The target was a translation elongation factor EFG/EF2 domain-containing protein from Actinomycetes.

Target sequence: MTPLPVPVRDVRVRVRMNACCGPFALVVADFEPPGADGALEVVSAVSERRLPAEFLPALREGLLEGLGEVTAAVLITDGAFHEVDSSELGYRIAGREGGRAALVGAGLLPPREADALRWATWPGRPRPGRKRNRP

Starting antibody Fv, with VH and VL each numbered sequentially: VH: QVQLVQSGAEVKKPGSSVKVSCKASGYNFIGHYIHWVRQAPGQGLEWMGWILPYNGDTQYNEKFKGRVTITADKSTSTAYMELSSLRSEDTAVYYCARERLLTLYWGQGTTVTVSS VL: DIQMTQSPSSLSASVGDRVTITCKASQNINKFLAWYQQKPGKAPKSLISSADKLQSGVPSRFSGSGSGTDFTLTISSLQPEDFATYFCQQHKSESVTFGQGTKVEIK

Co-folded model of the target and the binder:
């Protein structure tokens, strides 16, 4: 298990499928290096209204998928849910994208891996468009 | 075990500067924010700023108007706070604190006395 | 800046009493609130994070509640070692602010 080496803050994941009425989930999280036990720790600092606790297990499953063998402490700092469109699938997808975003942001994945993220943004996200050779 | 050990007490004259050190051990030093907080005698806690040692990013309380500089030395796992142009109202205990999940874990404190 | 206001500023209580301290934020801080205990001459000690998460090694007589702007620290049965000053802290913003403190004294 590899510890997340540095924090990645303000990872915002807004899952919204192209099809009408598809899964919706909005999660904002801070990722930090893990605590002493080296396990994934997920703590919610948002109200039930913003992120119902029933979705936290799915979010945790997604985070495990996205982070893989990397461990971290994760603080949920904001959320939104939609009574009709939100689902466990949406939050699992949000967790997976958030976890992958944290790996890119921490330098554990190449910057190009951000190109595969459909819904995640964060302050340091590599820009999709490149202007490499125009000084 | 996690420890933050601060430098010893200082007595300073008005107009001078003080630099307090905070040596960290038992955790990933570069991966966590370190805060500086002071407490004047008989008073509450006053946040001064933070640094992320990984990249040197800082945030300061505007009250100090550029008098405070927070730095970190990754090779020694030590953070520093320097306060310049000292006044008698800067007499306080100065704490460093490691942030984890938006909560602070404190060093033992350093007493700085500013007197003529 | 987000202002944090504690009530009361001080209180007197006996061992065994239920003590309640409140903290009010000037704007919504979700659950980005921590509680600290400070004894004279000592550094603050973290009691509660995220408004209601009890820190490791903290006795279960301590509890926190609240979300948004109104928060409460409760000591269900005050013990001699609990006479101290208690501070709340917000970290919703990149800057940190503390409440002014609540001194709990023996009656």
């Amino acid at each position: 298990m590899t510890p997340l080496p540095v924090p990645v803050r303000d990872v915002r994941v807004r899952v919204r499928m192209n099809a009408c009425c598809g899964p919706f989930a909005l999660v904002v999280a801070d990722f930090e290096p893990p605590g002493a036990d080296g396990a994934l720790e997920v703590v919610s600092a948002v109200s039930e209204r913003r992120l119902p606790a029933e979705f936290l297990p799915a979010l945790r499953e997604g985070l495990l998928e996205g982070l893989g063998e990397v461990t971290a402490a994760v603080l949920i700092t904001d959320g939104a849910f939609h009574e009709v469109d939100s689902s466990e699938l949406g939050y699992r997808i949000a967790g997976r994208e958030g976890g992958r975003a944290a790996l890119v942001g921490a330098g554990l994945l190449p910057p190009r891996e951000a190109d595969a993220l459909r819904w995640a943004t964060w302050p340091g996200r590599p820009r999709p468009g490149r202007k490499r050779n125009r000084p | 075990q996690v420890q933050l050990v601060q430098s010893g007490a200082e007595v300073k004259k008005p107009g001078s500067s003080v630099k307090v050190s905070c040596k960290a051990s038992g955790y990933n030093f570069i991966g966590h924010y370190i805060h500086w907080v002071r407490q004047a005698p008989g008073q509450g806690l006053e946040w001064m700023g933070w640094i992320l040692p990984y990249n040197g990013d800082t945030q300061y309380n505007e009250k100090f108007k550029g008098r405070v500089t927070i730095t970190a030395d990754k090779s020694t796992s030590t953070a520093y706070m320097e306060l310049s142009s000292l006044r008698s109202e800067d007499t306080a205990v100065y704490y460093c604190a490691r942030e984890r999940l938006l909560t602070l874990y404190w060093g033992q404190g350093t007493t700085v006395t500013v007197s003529s | 800046d987000i202002q944090m206001t504690q009530s009361p500023s001080s209180l007197s209580a006996s061992v065994g009493d239920r003590v309640t301290i409140t903290c009010k934020a000037s704007q919504n801080i979700n659950k980005f609130l921590a509680w600290y205990q400070q004894k004279p001459g000592k550094a603050p000690k973290s009691l509660i994070s995220s408004a209601d998460k009890l820190q490791s090694g903290v006795p279960s007589r301590f509890s926190g509640s609240g979300s948004g702007t109104d928060f409460t620290l409760t000591i269900s049965s005050l013990q001699p070692e609990d006479f101290a000053t208690y501070f709340c802290q917000q970290h919703k913003s990149e800057s940190v602010t503390f409440g002014q403190g609540t001194k709990v004294e023996i009656k």

All structures and outcomes described here were computed predictions, and none was verified by measurement.

Candidate 1 carried two VH mutations in CDR-H1, H to Y at position 32 and Y to S at position 33. H32 had rested on target P33, and Y33 on target P7 and R9. The variant showed better predicted binding and became the baseline. Y32 lay against target E32 and P33 and hydrogen-bonded to the backbone of P33 and P34. S33 hydrogen-bonded to target R9, which lost its salt bridge with VH E99. Tyrosine's longer reach may have helped, but neither mutation was tested alone.

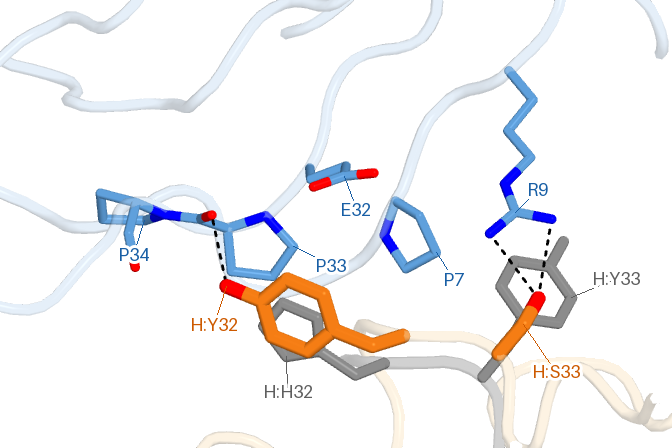
VH H to Y at position 32 and Y to S at position 33, with old side chains gray, new ones orange, and target P7, R9, E32, P33 and P34 blue. Only one of the repeated predictions is pictured each time, with dashes for its possible hydrogen bonds; the text counts only contacts that most of the models share.

Candidate 2 changed VH S to N at position 33 and L to F at position 52, in CDR-H2. S33 had bonded to target R9, and L52 had touched target P7 and R9. The bottom line on this pair was far poorer predicted binding, and the baseline stood. The antibody could not be placed reliably on the target, leaving no contacts to explain the loss.

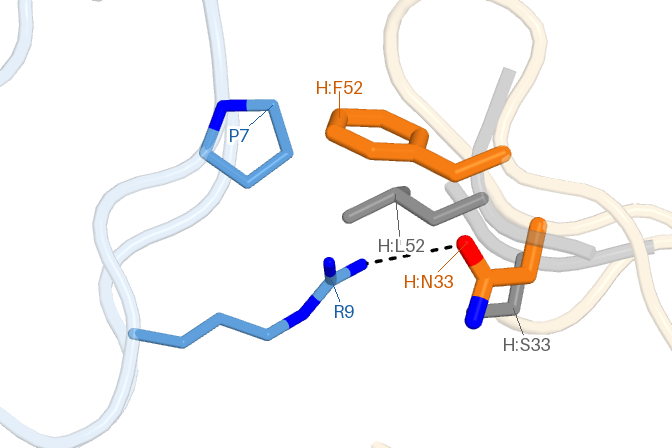
VH S to N at position 33 and L to F at position 52, with target P7 and R9.

Candidate 3 changed VL F to L at position 32, in CDR-L1, where the ring had lain against target A45 and T77. Predicted affinity improved over the baseline, and the mutation was kept. L32 held both contacts, and VL N30 gained a hydrogen bond to the target T77 backbone. VH E99 regained its salt bridge to target R9, while VH N28 and S33 lost their hydrogen bonds. The smaller hydrophobic side chain probably let the loop settle more favorably.

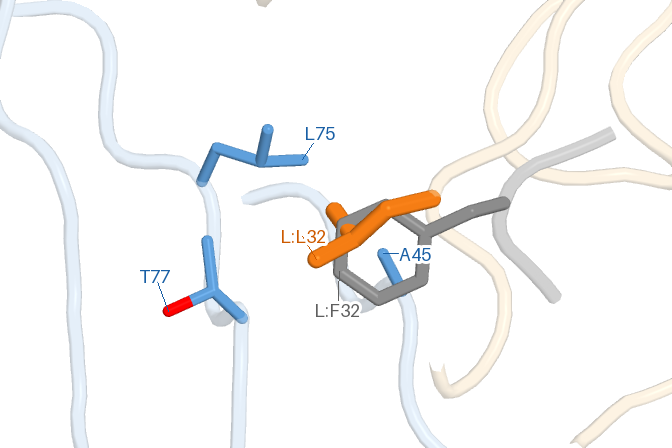
VL F to L at position 32, with target A45, L75 and T77.

Candidate 4 paired VH I to Y at position 30 with VL K to F at position 31. I30 had made no lasting contact, whereas K31 had touched target A45 and V46 and shared a backbone hydrogen bond with A45. It was annotated as probably a much worse binder and dropped. Y30 only grazed target P5, F31 spread over target A45, V46 and S47, and VL L32 lost target A45. The ring may have displaced CDR-L1, though the tyrosine could also have contributed.

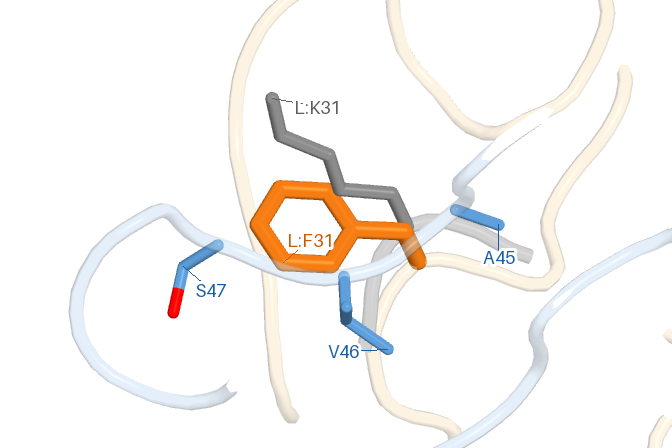
VL K to F at position 31, with target A45, V46 and S47.

Candidate 5 changed VH R to L at position 100, in CDR-H3. R100 had formed a salt bridge with target E41. Under this mutation, modelled affinity moved sharply downward, so arginine stayed. L100 merely brushed target E32, and VH L101 no longer packed against that residue. A short, uncharged side chain could not pair with E41, the likely cause of the loss on this acidic patch.

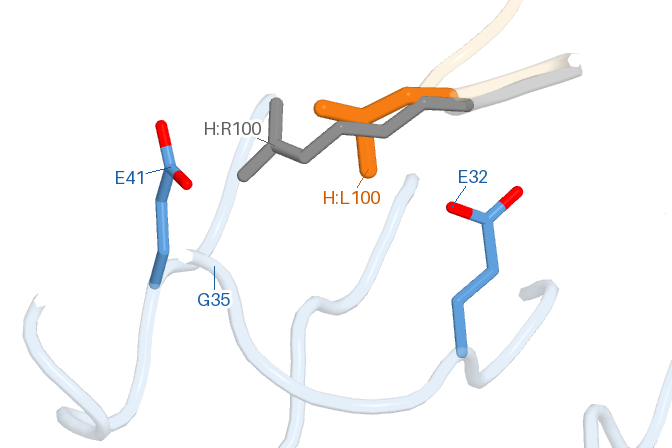
VH R to L at position 100, with target E32, G35 and E41.

Candidate 6 changed VL L to F at position 32 and H to F at position 91, in CDR-L3. L32 had touched target A45 and T77, while H91 had no regular partner on the target. The variant showed far poorer computed binding and was discarded. F32 touched the same residues as leucine, and F91 found no lasting contact. VH E99 lost its salt bridge to target R9, and VH L101 its backbone hydrogen bond to target E32. Undoing candidate 3 plausibly explained part of the drop, with any effect of F91 probably indirect.

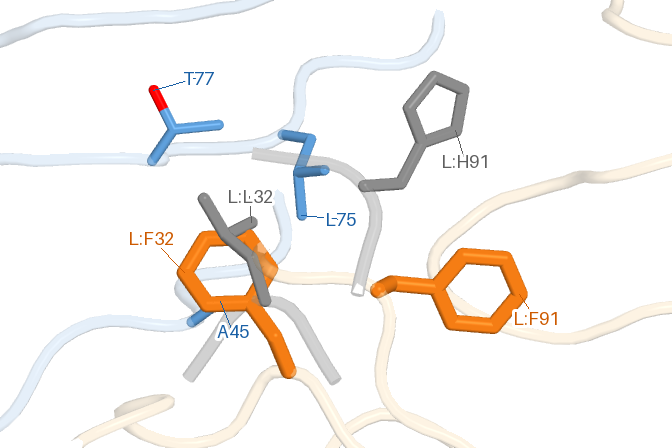
VL L to F at position 32 and H to F at position 91, with target A45, L75 and T77.

Candidate 7 combined VH S to Y at position 33 with VL S to P at position 95, in CDR-L3. Neither serine had engaged the target consistently in the baseline. The bottom line was improved predicted binding, and both mutations were carried forward. Y33 again lay on target P7 and R9. P95 made no stable contact, but its neighbor VL E94 gained a salt bridge to target R9. The restored ring, a proline-stiffened loop positioning E94, or both could have produced the gain.

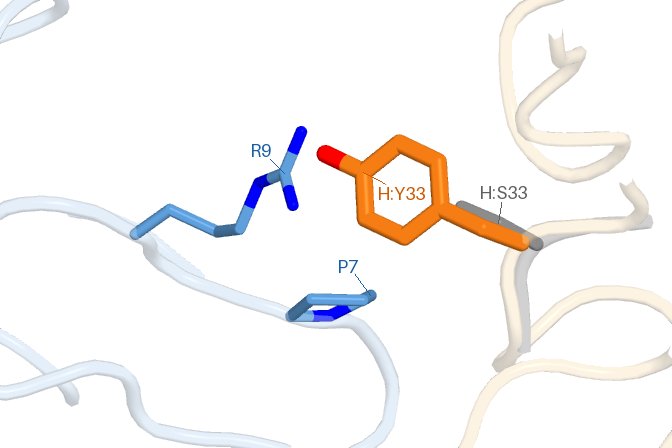
VH S to Y at position 33, with target P7 and R9.

Candidate 8 changed VH Y to L at position 32 and L to I at position 101, in CDR-H3. Y32 had rested on target P33 and bonded to the backbone of P33 and P34. L101 had touched target E32 and A73, with a backbone hydrogen bond to E32. Predicted affinity was roughly retained from the baseline, which stayed in place. L32 kept only the packing on target P33. I101 kept the backbone bond and met target V43, A73 and L75, while VH R100 gained a salt bridge to target E32. Either these gains offset the lost hydrogen bonds, or those bonds mattered little.

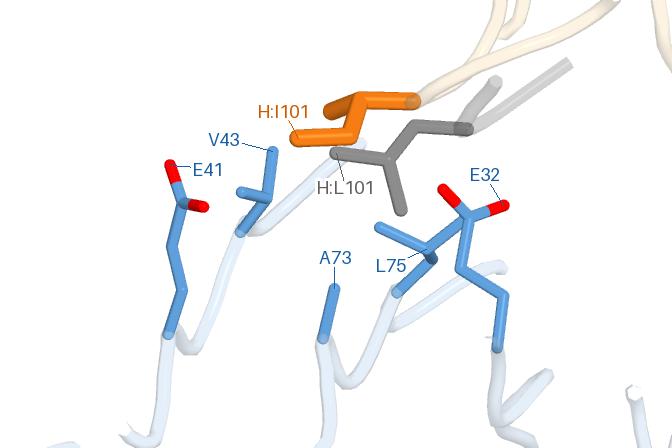
VH L to I at position 101, with target E32, E41, V43, A73 and L75.

Candidate 9 changed VH G to L at position 31, again with L to I at position 101. G31 had skimmed target P5, V6, P7 and P33, and L101 had contacted target E32 and A73. It was marked as probably a far worse binder and set aside. L31 pressed on target P5 and P33, and VH Y32 lost its bond to the P33 backbone. Because I101 made the same contacts as in candidate 8, suspicion fell on position 31, where glycine's small size or flexibility may have been needed.

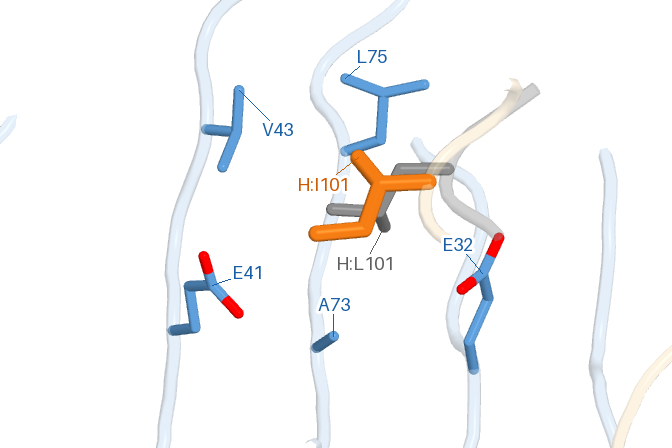
VH L to I at position 101, among target E32, E41, V43, A73 and L75.

Candidate 10 changed VH Y to F at position 32, removing the hydroxyl from a residue that had bonded to the backbone of target P33 and P34. Under this mutation, predicted affinity hardly moved, and the baseline kept tyrosine. F32 lay against target E32 and P33 without those bonds, suggesting that packing mattered more here than hydrogen bonding.

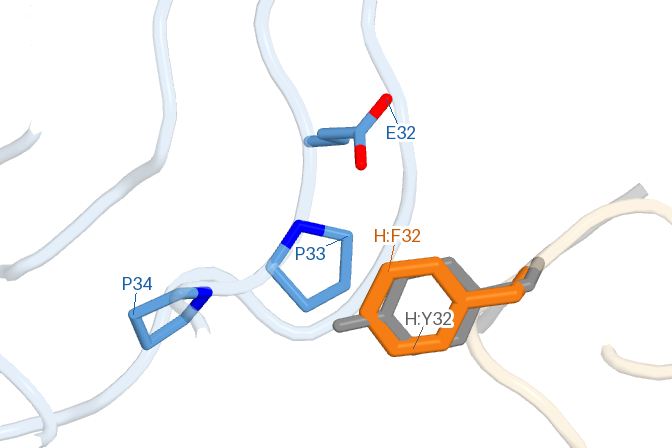
VH Y to F at position 32, with target E32, P33 and P34.

Candidate 11 paired VH Y to L at position 33 with VL S to Y at position 50, in CDR-L2. Y33 had covered target P7 and R9, while S50 had lightly touched target V43, S44, A45 and L75. The variant showed much poorer modelled binding and was not kept. L33 scarcely reached target R9. Y50 sat on target V43, A45 and L75, but VL N30 lost target V46 and R50, and VL L32 lost target A45. Thinner packing at VH 33 and crowding of CDR-L1 were both plausible causes.

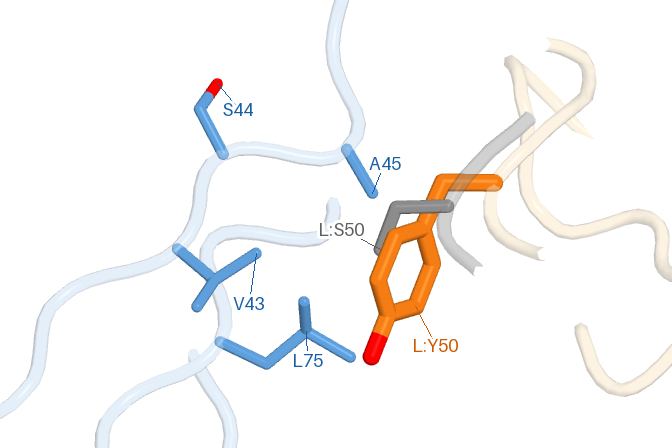
VL S to Y at position 50, with target V43, S44, A45 and L75.

Candidate 12 changed VH L to M at position 52, where leucine had leaned on target P7. The bottom line was predicted binding essentially unaffected, and the baseline stood. M52 made the same contact, so either of these similarly sized hydrophobic side chains apparently suited the proline ring.

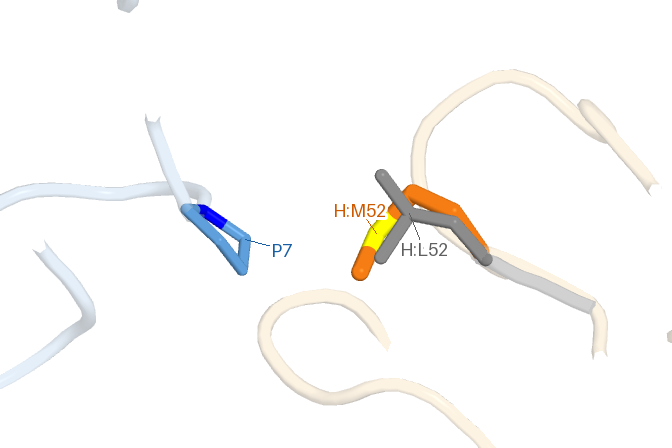
VH L to M at position 52, with target P7.

Candidate 13 changed VH Y to I at position 54, in CDR-H2, and L to P at position 101. Y54 had touched target V6, and L101 target E32 and A73. Predicted affinity was greatly diminished versus the baseline, and both mutations were dropped. No trustworthy bound arrangement emerged. Proline restricts the backbone and lacks an amide hydrogen, so it may have broken the backbone bond to target E32, but I54 could not be excluded.

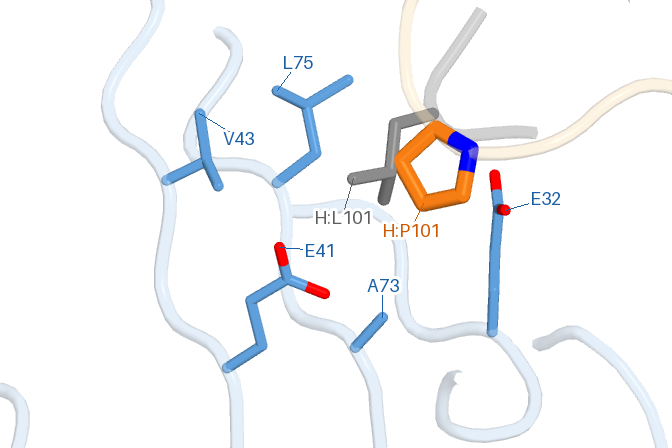
VH L to P at position 101, with target E32, E41, V43, A73 and L75.

Candidate 14 changed VH Y to H at position 33 and L to F at position 101. Y33 had contacted target P7 and R9, and L101 target E32 and A73. It was annotated as probably a neutral change, leaving the baseline as it was. H33 kept both contacts and added a hydrogen bond to target R9. F101 kept the backbone bond and additionally reached target E41, V43, V74 and L75. Both rings seemed to fit, though the contacts did not explain why broader packing brought no gain.

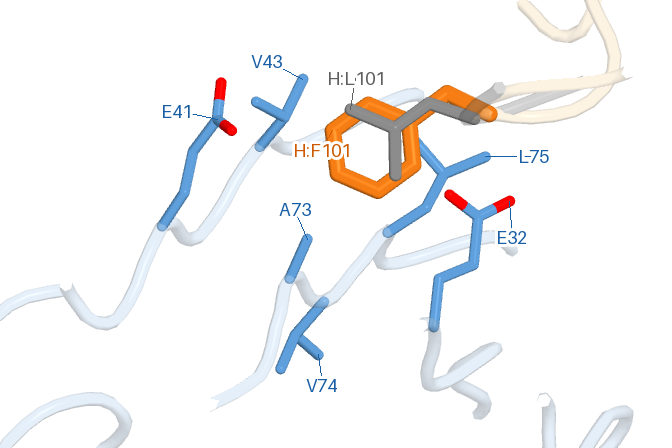
VH L to F at position 101, with target E32, E41, V43, A73, V74 and L75.

Candidate 15 combined VH G to S at position 31 with VL L to F at position 32. G31 had grazed target P5, V6, P7 and P33, and L32 had rested on target A45 and T77. Under these mutations, computed affinity moved steeply downward, and neither was kept. S31 hydrogen-bonded to the target P5 backbone, and F32 kept leucine's contacts. However, VH Y32 lost its bond to target P33, VH L101 lost target A73, and VL N30 lost target V46. Given candidates 3 and 9, both mutations may have contributed.

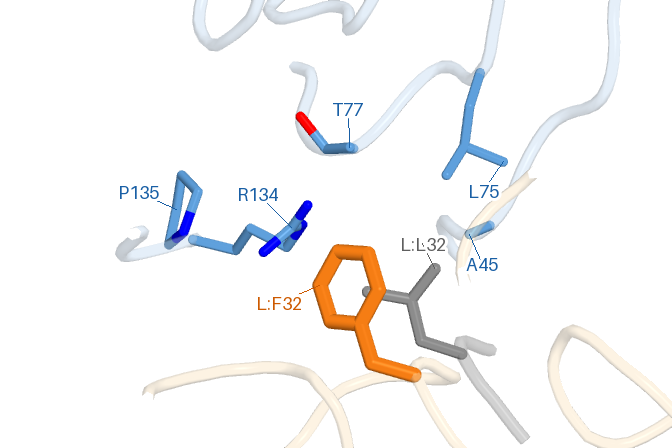
VL L to F at position 32, with target A45, L75, T77, R134 and P135.

The best design was candidate 7, predicted to bind far better than the start. Its net mutations were VH H to Y at position 32, VL F to L at position 32 and VL S to P at position 95.

Final sequence: VH: QVQLVQSGAEVKKPGSSVKVSCKASGYNFIGYYIHWVRQAPGQGLEWMGWILPYNGDTQYNEKFKGRVTITADKSTSTAYMELSSLRSEDTAVYYCARERLLTLYWGQGTTVTVSS VL: DIQMTQSPSSLSASVGDRVTITCKASQNINKLLAWYQQKPGKAPKSLISSADKLQSGVPSRFSGSGSGTDFTLTISSLQPEDFATYFCQQHKSEPVTFGQGTKVEIK

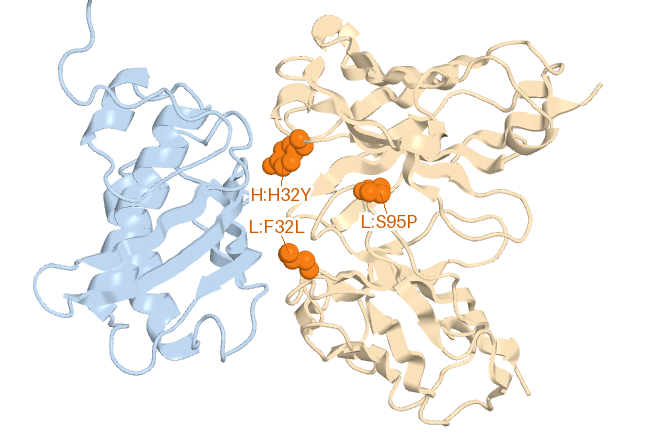
The whole final complex, with the target pale blue, the binder pale orange and side chains that differ from the start as orange spheres.

The predictions favored a positive charge at VH 100 facing target E41, and leucine over phenylalanine at VL 32 against target A45 and T77, each supported by a single mutation. In the best model, acidic VH E99 and VL E94 paired with target R9, while VL N30 and K31 hydrogen-bonded to the target backbone. The favored packing came from a ring at VH 33 over target P7 and R9, Y, F or L at VH 32 on target P33, and L or M at VH 52 on target P7. VH 101 accepted L, I or F, each preserving the backbone bond to target E32.

The predictions argued against losing VH R100 and, less certainly because those mutations came in pairs, against replacing VH G31, putting proline at VH 101, or adding aromatic bulk at VL 31 or 50.